# Designing a nanobody against a DUF1874 protein

The target was a DUF1874 domain-containing protein from Methylovulum psychrotolerans.

Target sequence: MCAQKPLTYIINSPILTNYGIWSFDGPLSVEAAKTFLADSFISAVGHTATAQFLSQLLGISISANRVQITLAPGDRALVLCLKTRLQEGRVLNAEEMAVIPYEIGLITRRQ

Starting nanobody, numbered sequentially along the chain: DVQLVESGGGLVQPGGSLRLSCAASESASNLNFMAWYRQGPGEQRELVAVIYNSGRKIYADSVKGRFTISRDNAKNMVYLLMSNLRPEDTAVYYCNRGENGPWGQGTQVTVSS

The two are predicted to dock like this:
Amino acid sequence: MCAQKPLTYIINSPILTNYGIWSFDGPLSVEAAKTFLADSFISAVGHTATAQFLSQLLGISISANRVQITLAPGDRALVLCLKTRLQEGRVLNAEEMAVIPYEIGLITRRQ
Amino acid sequence: DVQLVESGGGLVQPGGSLRLSCAASESASNLNFMAWYRQGPGEQRELVAVIYNSGRKIYADSVKGRFTISRDNAKNMVYLLMSNLRPEDTAVYYCNRGENGPWGQGTQVTVSS
Repeated sequence: MCAQKPLTYIINSPILTNYGIWSFDGPLSVEAAKTFLADSFISAVGHTATAQFLSQLLGISISANRVQITLAPGDRALVLCLKTRLQEGRVLNAEEMAVIPYEIGLITRRQ
Repeated sequence: DVQLVESGGGLVQPGGSLRLSCAASESASNLNFMAWYRQGPGEQRELVAVIYNSGRKIYADSVKGRFTISRDNAKNMVYLLMSNLRPEDTAVYYCNRGENGPWGQGTQVTVSS
């Protein structure tokens, strides 16, 4: 059985789509998150406001996409955990960005 | 450096079909995945479909059941077969290796009666 290369995602909720053995590591620094996304990744962030926030926070383009993903063993996803709700269509200035409470985690499917 | 060139766009009536092609300058089998994105008038670019080297596929909810992504490694091609097209599918379609990377010119698809 041919092993598949691990896939990298970014998501805005720690949703587990299937049973398995999972790890949830963190919190990660912004710099660690940027390093994790340095290679190719797929965004499964479903809300435009969250995607805009992540793009501003990480300094890389992150699109909003409504897709159904299932992580295979070895796959990983960065998870943005927000402590506040963001309004759709709102572009935050630097002052507003500085006060948004958040954490970044890493979900890995082990088995 | 891998260059990606999109083609196959055009004007089509609602309900019609169209196949887009993405030609890669190197073997497509060397890429972990290839993806199609689109950007409609006044909209942000969004993911349409992904095909992984394993053959696994992901589709945006808005196109699931109507679009099919496929790959021909011998020809270094990735395709997007679009069926039952609707006016809201009007966009410039791009192929790329994910969120990061230079974007090509894309190929225009216009669905209009």

All structures and binding outcomes here were computed, not measured.

1. The prediction for E99Q/N100T was that binding fell sharply from the starting template. Binder E99 had rested against target F41 and S43 and hydrogen-bonded to target S63, while binder N100 bonded to the backbone of target L37. The variant could not be placed reliably on the target, so its contacts offered no explanation.

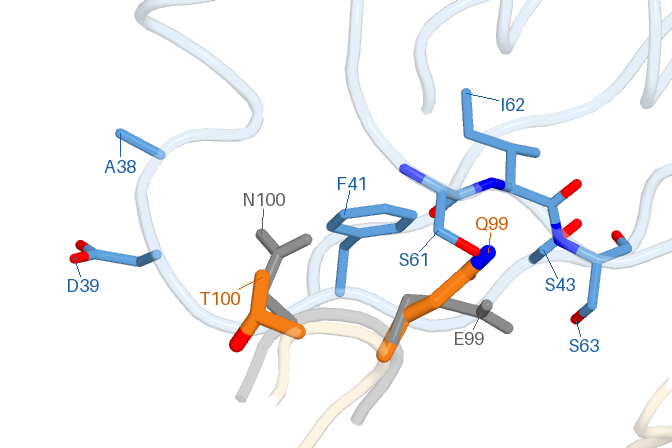
E99Q/N100T laid onto the template's pose near target F41, S43 and S63, with old side chains gray, new ones orange and target residues blue. Only one of the repeated predictions is pictured each time, with dashes for its possible hydrogen bonds; the text follows the consensus of the predictions, so the two can differ.

2. N32L/E99I was modelled as highly unfavorable for binding. Binder N32 had leaned on target K5, and isoleucine at 99 could not supply glutamate's side-chain hydrogen bonds. Losing polar groups may have hurt, but no dependable pose emerged to check this.

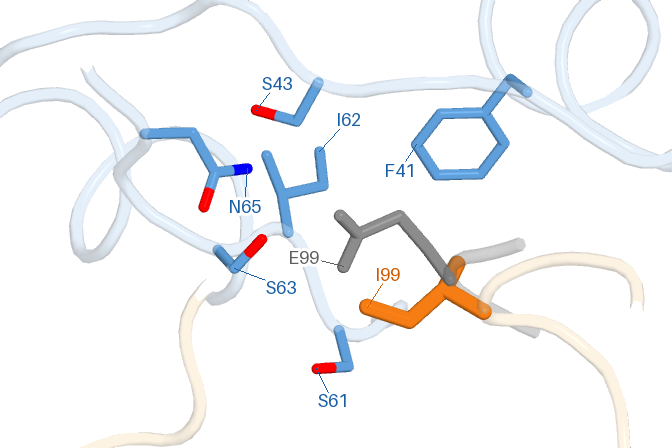
E99I laid onto the template's pose near target F41, S43 and S63.

3. With N32Q/F33A, predicted binding dropped steeply. The ring of binder F33 had covered target S40, F41 and I42, a partly hydrophobic patch that alanine was probably too small to fill. The new binding mode was uncertain, and the longer amide at 32 may also have mattered.

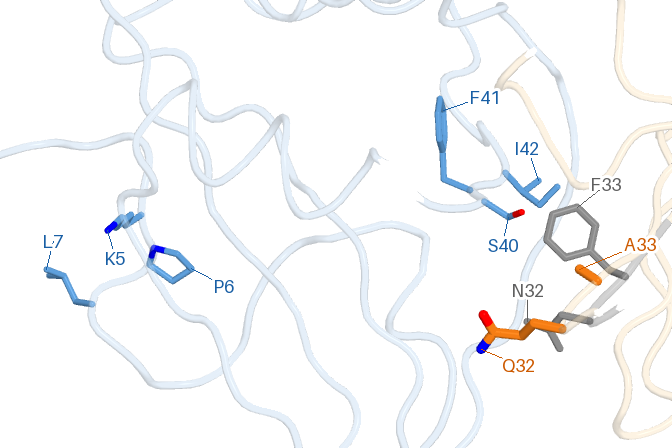
N32Q/F33A with target K5, S40, F41 and I42.

4. Set against the template, F33M/E99N was predicted to be inferior. It put a flexible chain in place of the ring on target F41 and I42, and a shorter, neutral one in place of the acid at target S63. Again the pose was too uncertain to interpret.

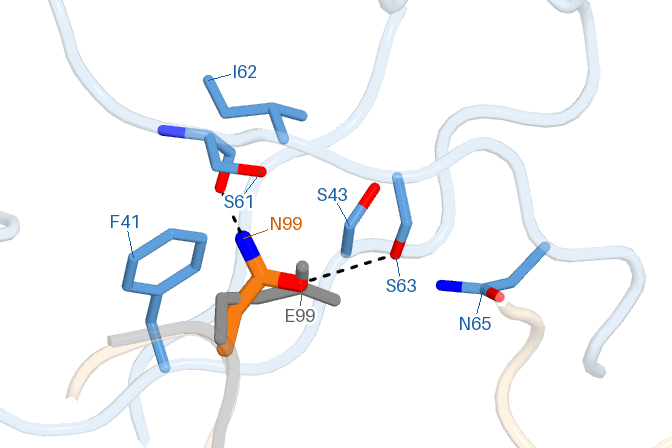
E99N with target F41, S43 and S63.

5. N30S/S54G probably bound more strongly, by prediction, and became the template. Binder residue 30 went from no stable contact to grazing target K5, while residue 54 shifted its light touch from target Q4 to C2 and A3. The unchanged binder N32 gained a hydrogen bond to the backbone of target P6, suggesting that the smaller residues let the loops settle differently.

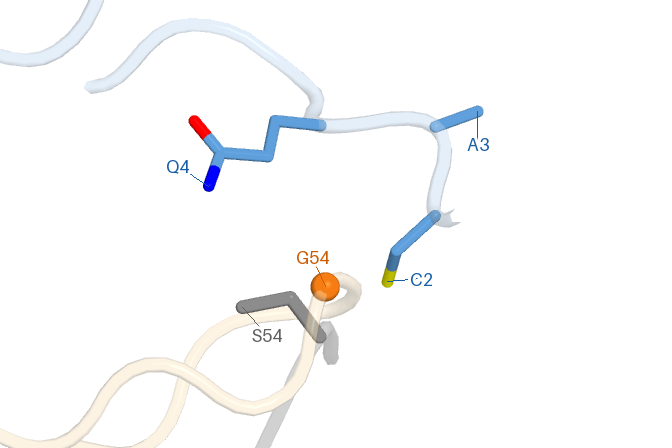
S54G with target C2, A3 and Q4.

6. The binder with F33I/R56S was predicted to underperform the template badly. Binder I33 kept target I42 and reached L7, but let go of S40 and F41. Serine at 56 lost arginine's salt bridge to target D75 and its hydrogen bond to the T70 backbone. Binder N32 also lost its hold on target K5 and P6. Either substitution could have driven the decline.

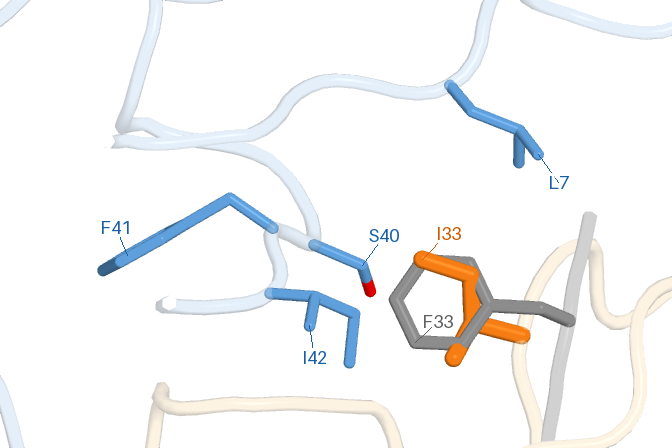
F33I with target L7, S40, F41 and I42.

7. For R97K/N100R, predicted binding was flat, and the template stayed. Binder K97 kept the hydrogen bond to target S40, plausibly because that bond used the binder's backbone. Residue 100 only skimmed the target near L37 and I60, both before and after.

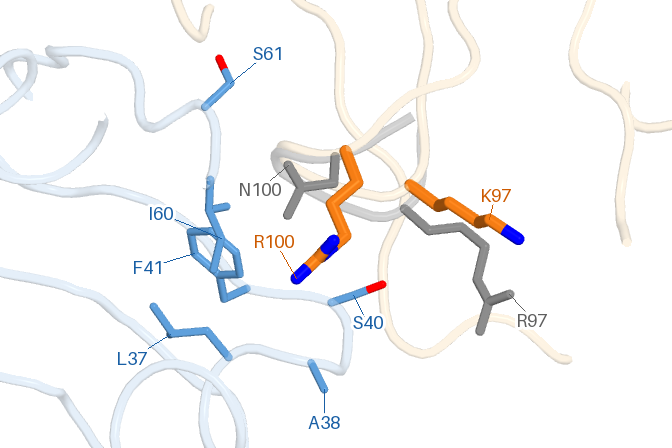
R97K/N100R with target L37, S40 and I60.

8. N53V/G98F was computed to be unfavorable. Binder residue 53 lost a faint contact with target K5. Where glycine had brushed target F41, binder F98 settled against S40, but binder F33 lost its packing on target F41 and E99 lost a backbone hydrogen bond to it. The added ring may have displaced useful neighbors.

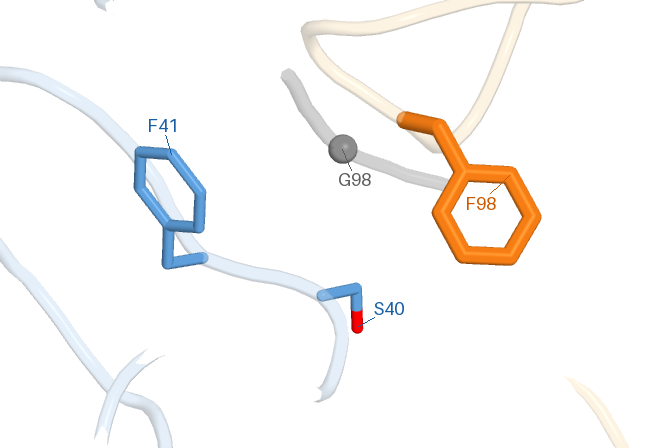
G98F with target S40 and F41.

9. With G54R alone, modelled binding held steady, and the template kept glycine. A glancing contact with target C2 and A3 became an equally light one with Q4. This edge of the interface apparently had room for a long, charged side chain but little use for it.

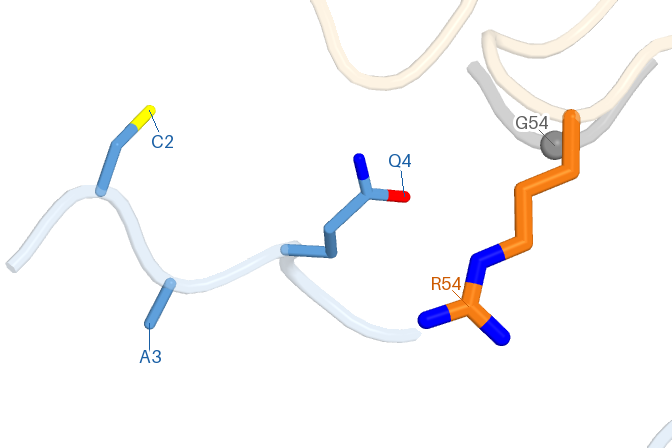
G54R with target C2, A3 and Q4.

10. Compared with the template, G54M/G98E was far inferior in predicted binding. Binder M54 made a firmer contact than glycine had, on target Q4, while residue 98 went from grazing target F41 to grazing S40. The hydrogen bonds from binder N32 to target P6 and from binder R97 to target S40 both disappeared, perhaps outweighing the new packing.

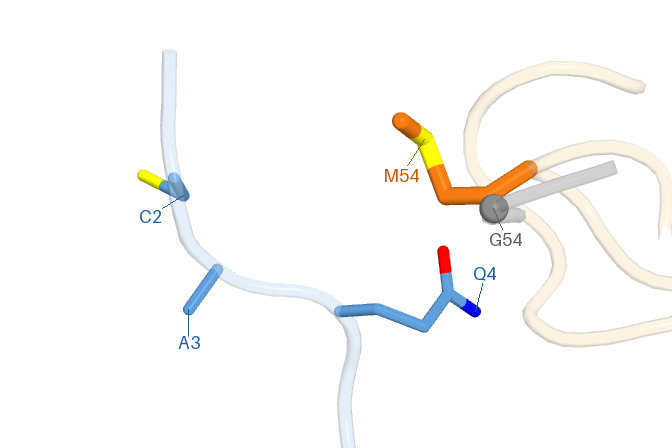
G54M with target C2, A3 and Q4.

11. M34I/N53T was expected to bind more strongly and became the template. Neither new residue contacted the target consistently, although binder N53 had brushed target K5. Elsewhere, binder R56 reached target L7, N100 bonded to the target's S61 backbone, and E99 traded target S43 for I62, while some other contacts faded. The benefit seemed indirect, possibly through loop shape.

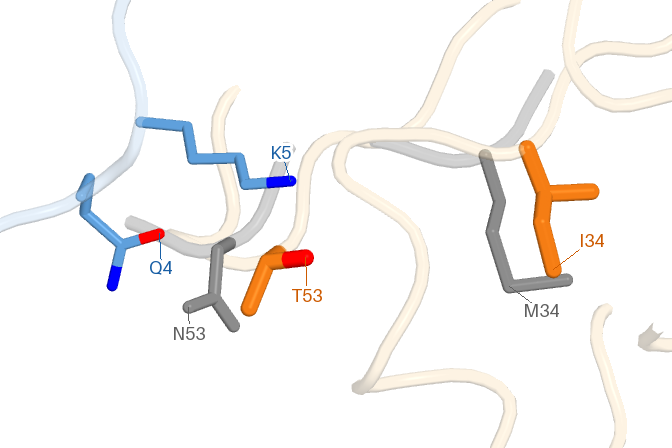
M34I/N53T with target Q4 and K5.

12. The binder with Y52S was predicted to outbind the template, and replaced it. Serine gave up tyrosine's hydrogen bond to target Y9 but stayed against L7. Meanwhile binder F33 gained packing on target L7, and binder I58 on target I69. Removing the bulky ring may have let these hydrophobic surfaces come together.

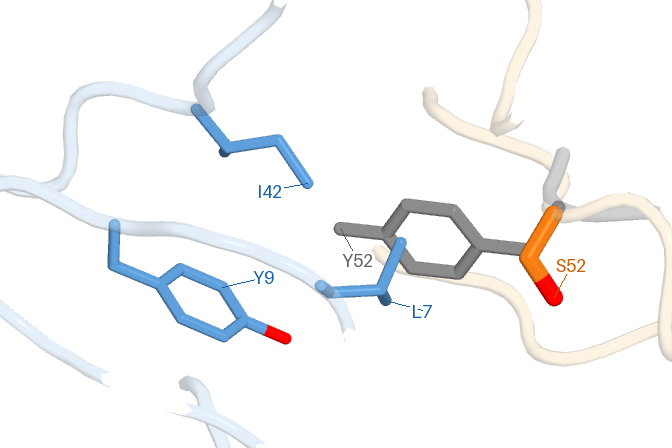
Y52S with target L7, Y9 and I42.

13. The prediction for R56W/I58L was a large fall in binding. Binder W56 still lay against target L7 but had no charge to pair with D75. Leucine at 58, branched differently from isoleucine, retained target V67 and I69 but lost Y9. Binder S52 also shifted from target L7 to Q4. Both charge and fit may have suffered.

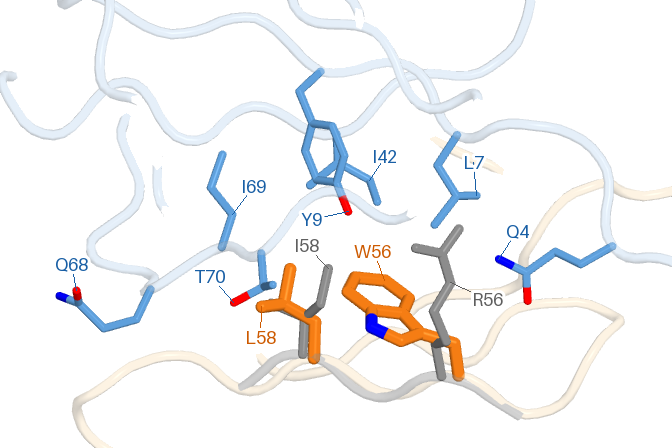
R56W/I58L with target L7, Y9 and I69.

14. S52T/E99V was modelled as unfavorable. Threonine at binder 52 preserved the contact with target L7. Valine at 99 merely grazed target S40, giving up glutamate's packing on F41 and S63 and its hydrogen bonds to S63. That made E99V the likelier cause, though it was not tested alone.

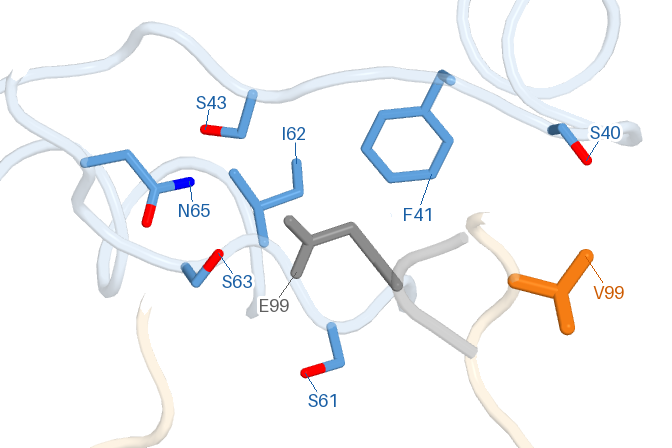
E99V with target S40, F41 and S63.

15. With R56K/E99F, computed binding dropped a long way. Binder K56 left target L7 but kept the D75 salt bridge and added hydrogen bonds to Y9 and the T70 backbone. Binder F99 lay against target S61 and S63 without glutamate's hydrogen bonds, and binder N32 and V50 lost contacts with target P6 and I42, respectively. Keeping the positive charge at 56 was evidently not enough.

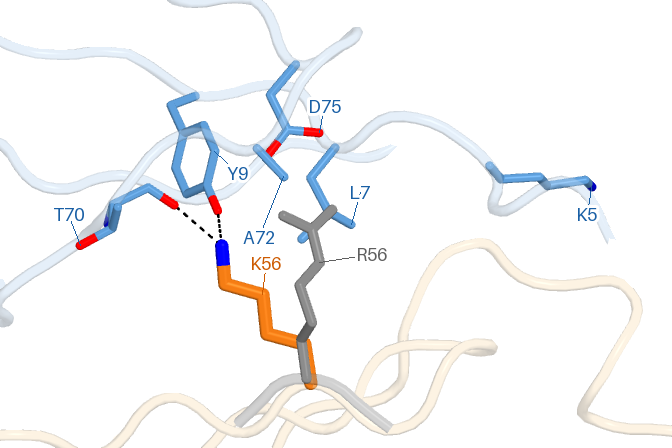
R56K with target L7, Y9, T70 and D75.

16. Next to the template, R56D/R97K came out inferior in the prediction. Binder D56 lost both target L7 and the D75 salt bridge, as might be expected of a short acid facing another acid. Binder K97 again kept its backbone bond to target S40, pointing to the charge reversal as the probable cause.

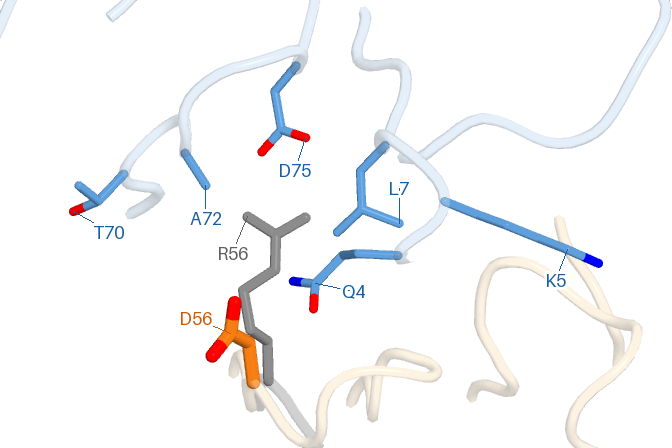
R56D with target L7, T70 and D75.

17. N32R/G98D was predicted to bind about as strongly as the template and was not carried forward. Binder R32 preserved asparagine's contacts with target K5 and P6 and added a salt bridge to D39. Residue 98 moved its faint contact from target F41 to S40. Either the new bridge was worth little or the aspartate offset it.

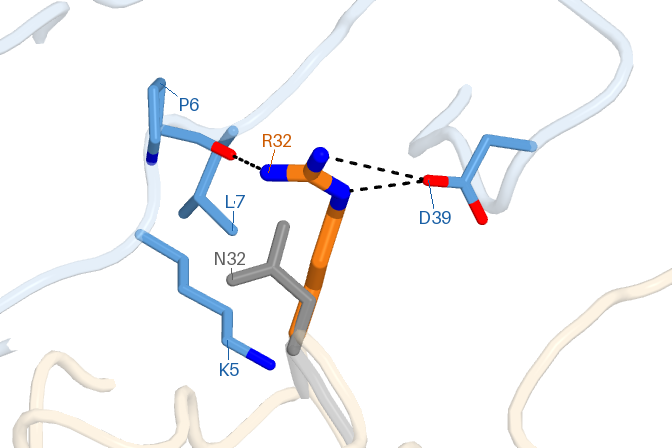
N32R with target K5, P6 and D39.

The best design overall was design 12, carrying N30S/M34I/Y52S/N53T/S54G. It was predicted to bind far better than the starting nanobody, with a confidently modelled interface.

Final sequence: DVQLVESGGGLVQPGGSLRLSCAASESASSLNFIAWYRQGPGEQRELVAVISTGGRKIYADSVKGRFTISRDNAKNMVYLLMSNLRPEDTAVYYCNRGENGPWGQGTQVTVSS

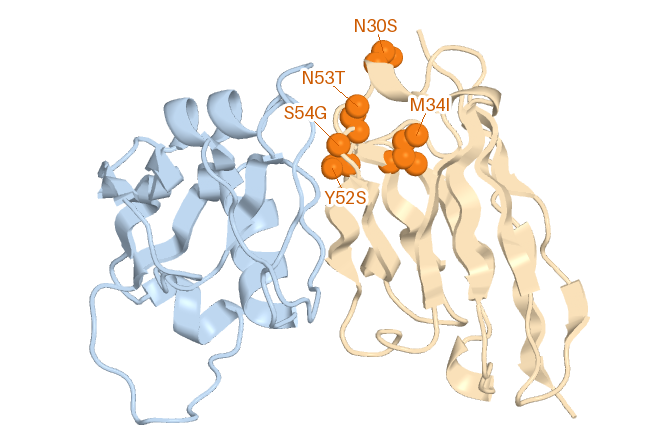
The whole final complex, with the target pale blue, the binder pale orange and side chains that differ from the start as orange spheres.

For this target, the predictions favored a hydrophobic center with specific polar contacts around it. Binder F33 supplied an aromatic ring over target L7, S40, F41 and I42, while the aliphatic V50 met target I42 and I58 covered target Y9, V67 and I69. A long, positive R56 suited target L7 and D75, and an acidic E99 suited the hydrogen-bond donors of target S63. Binder N32 and N100 bonded to the target backbone at P6 and S61. Binder L47, D61 and R97 used their own backbones to hold target N65, R66 and S40, respectively.

The predicted gains came from small or compact residues beside these anchors, most clearly serine at binder 52. Extra bulk at 54 or 98 brought no improvement in any design. Every design that replaced binder F33, R56 or E99 fared worse, although each carried a second substitution. The predictions therefore favored keeping that ring and those two charges, and trimming the loops around them.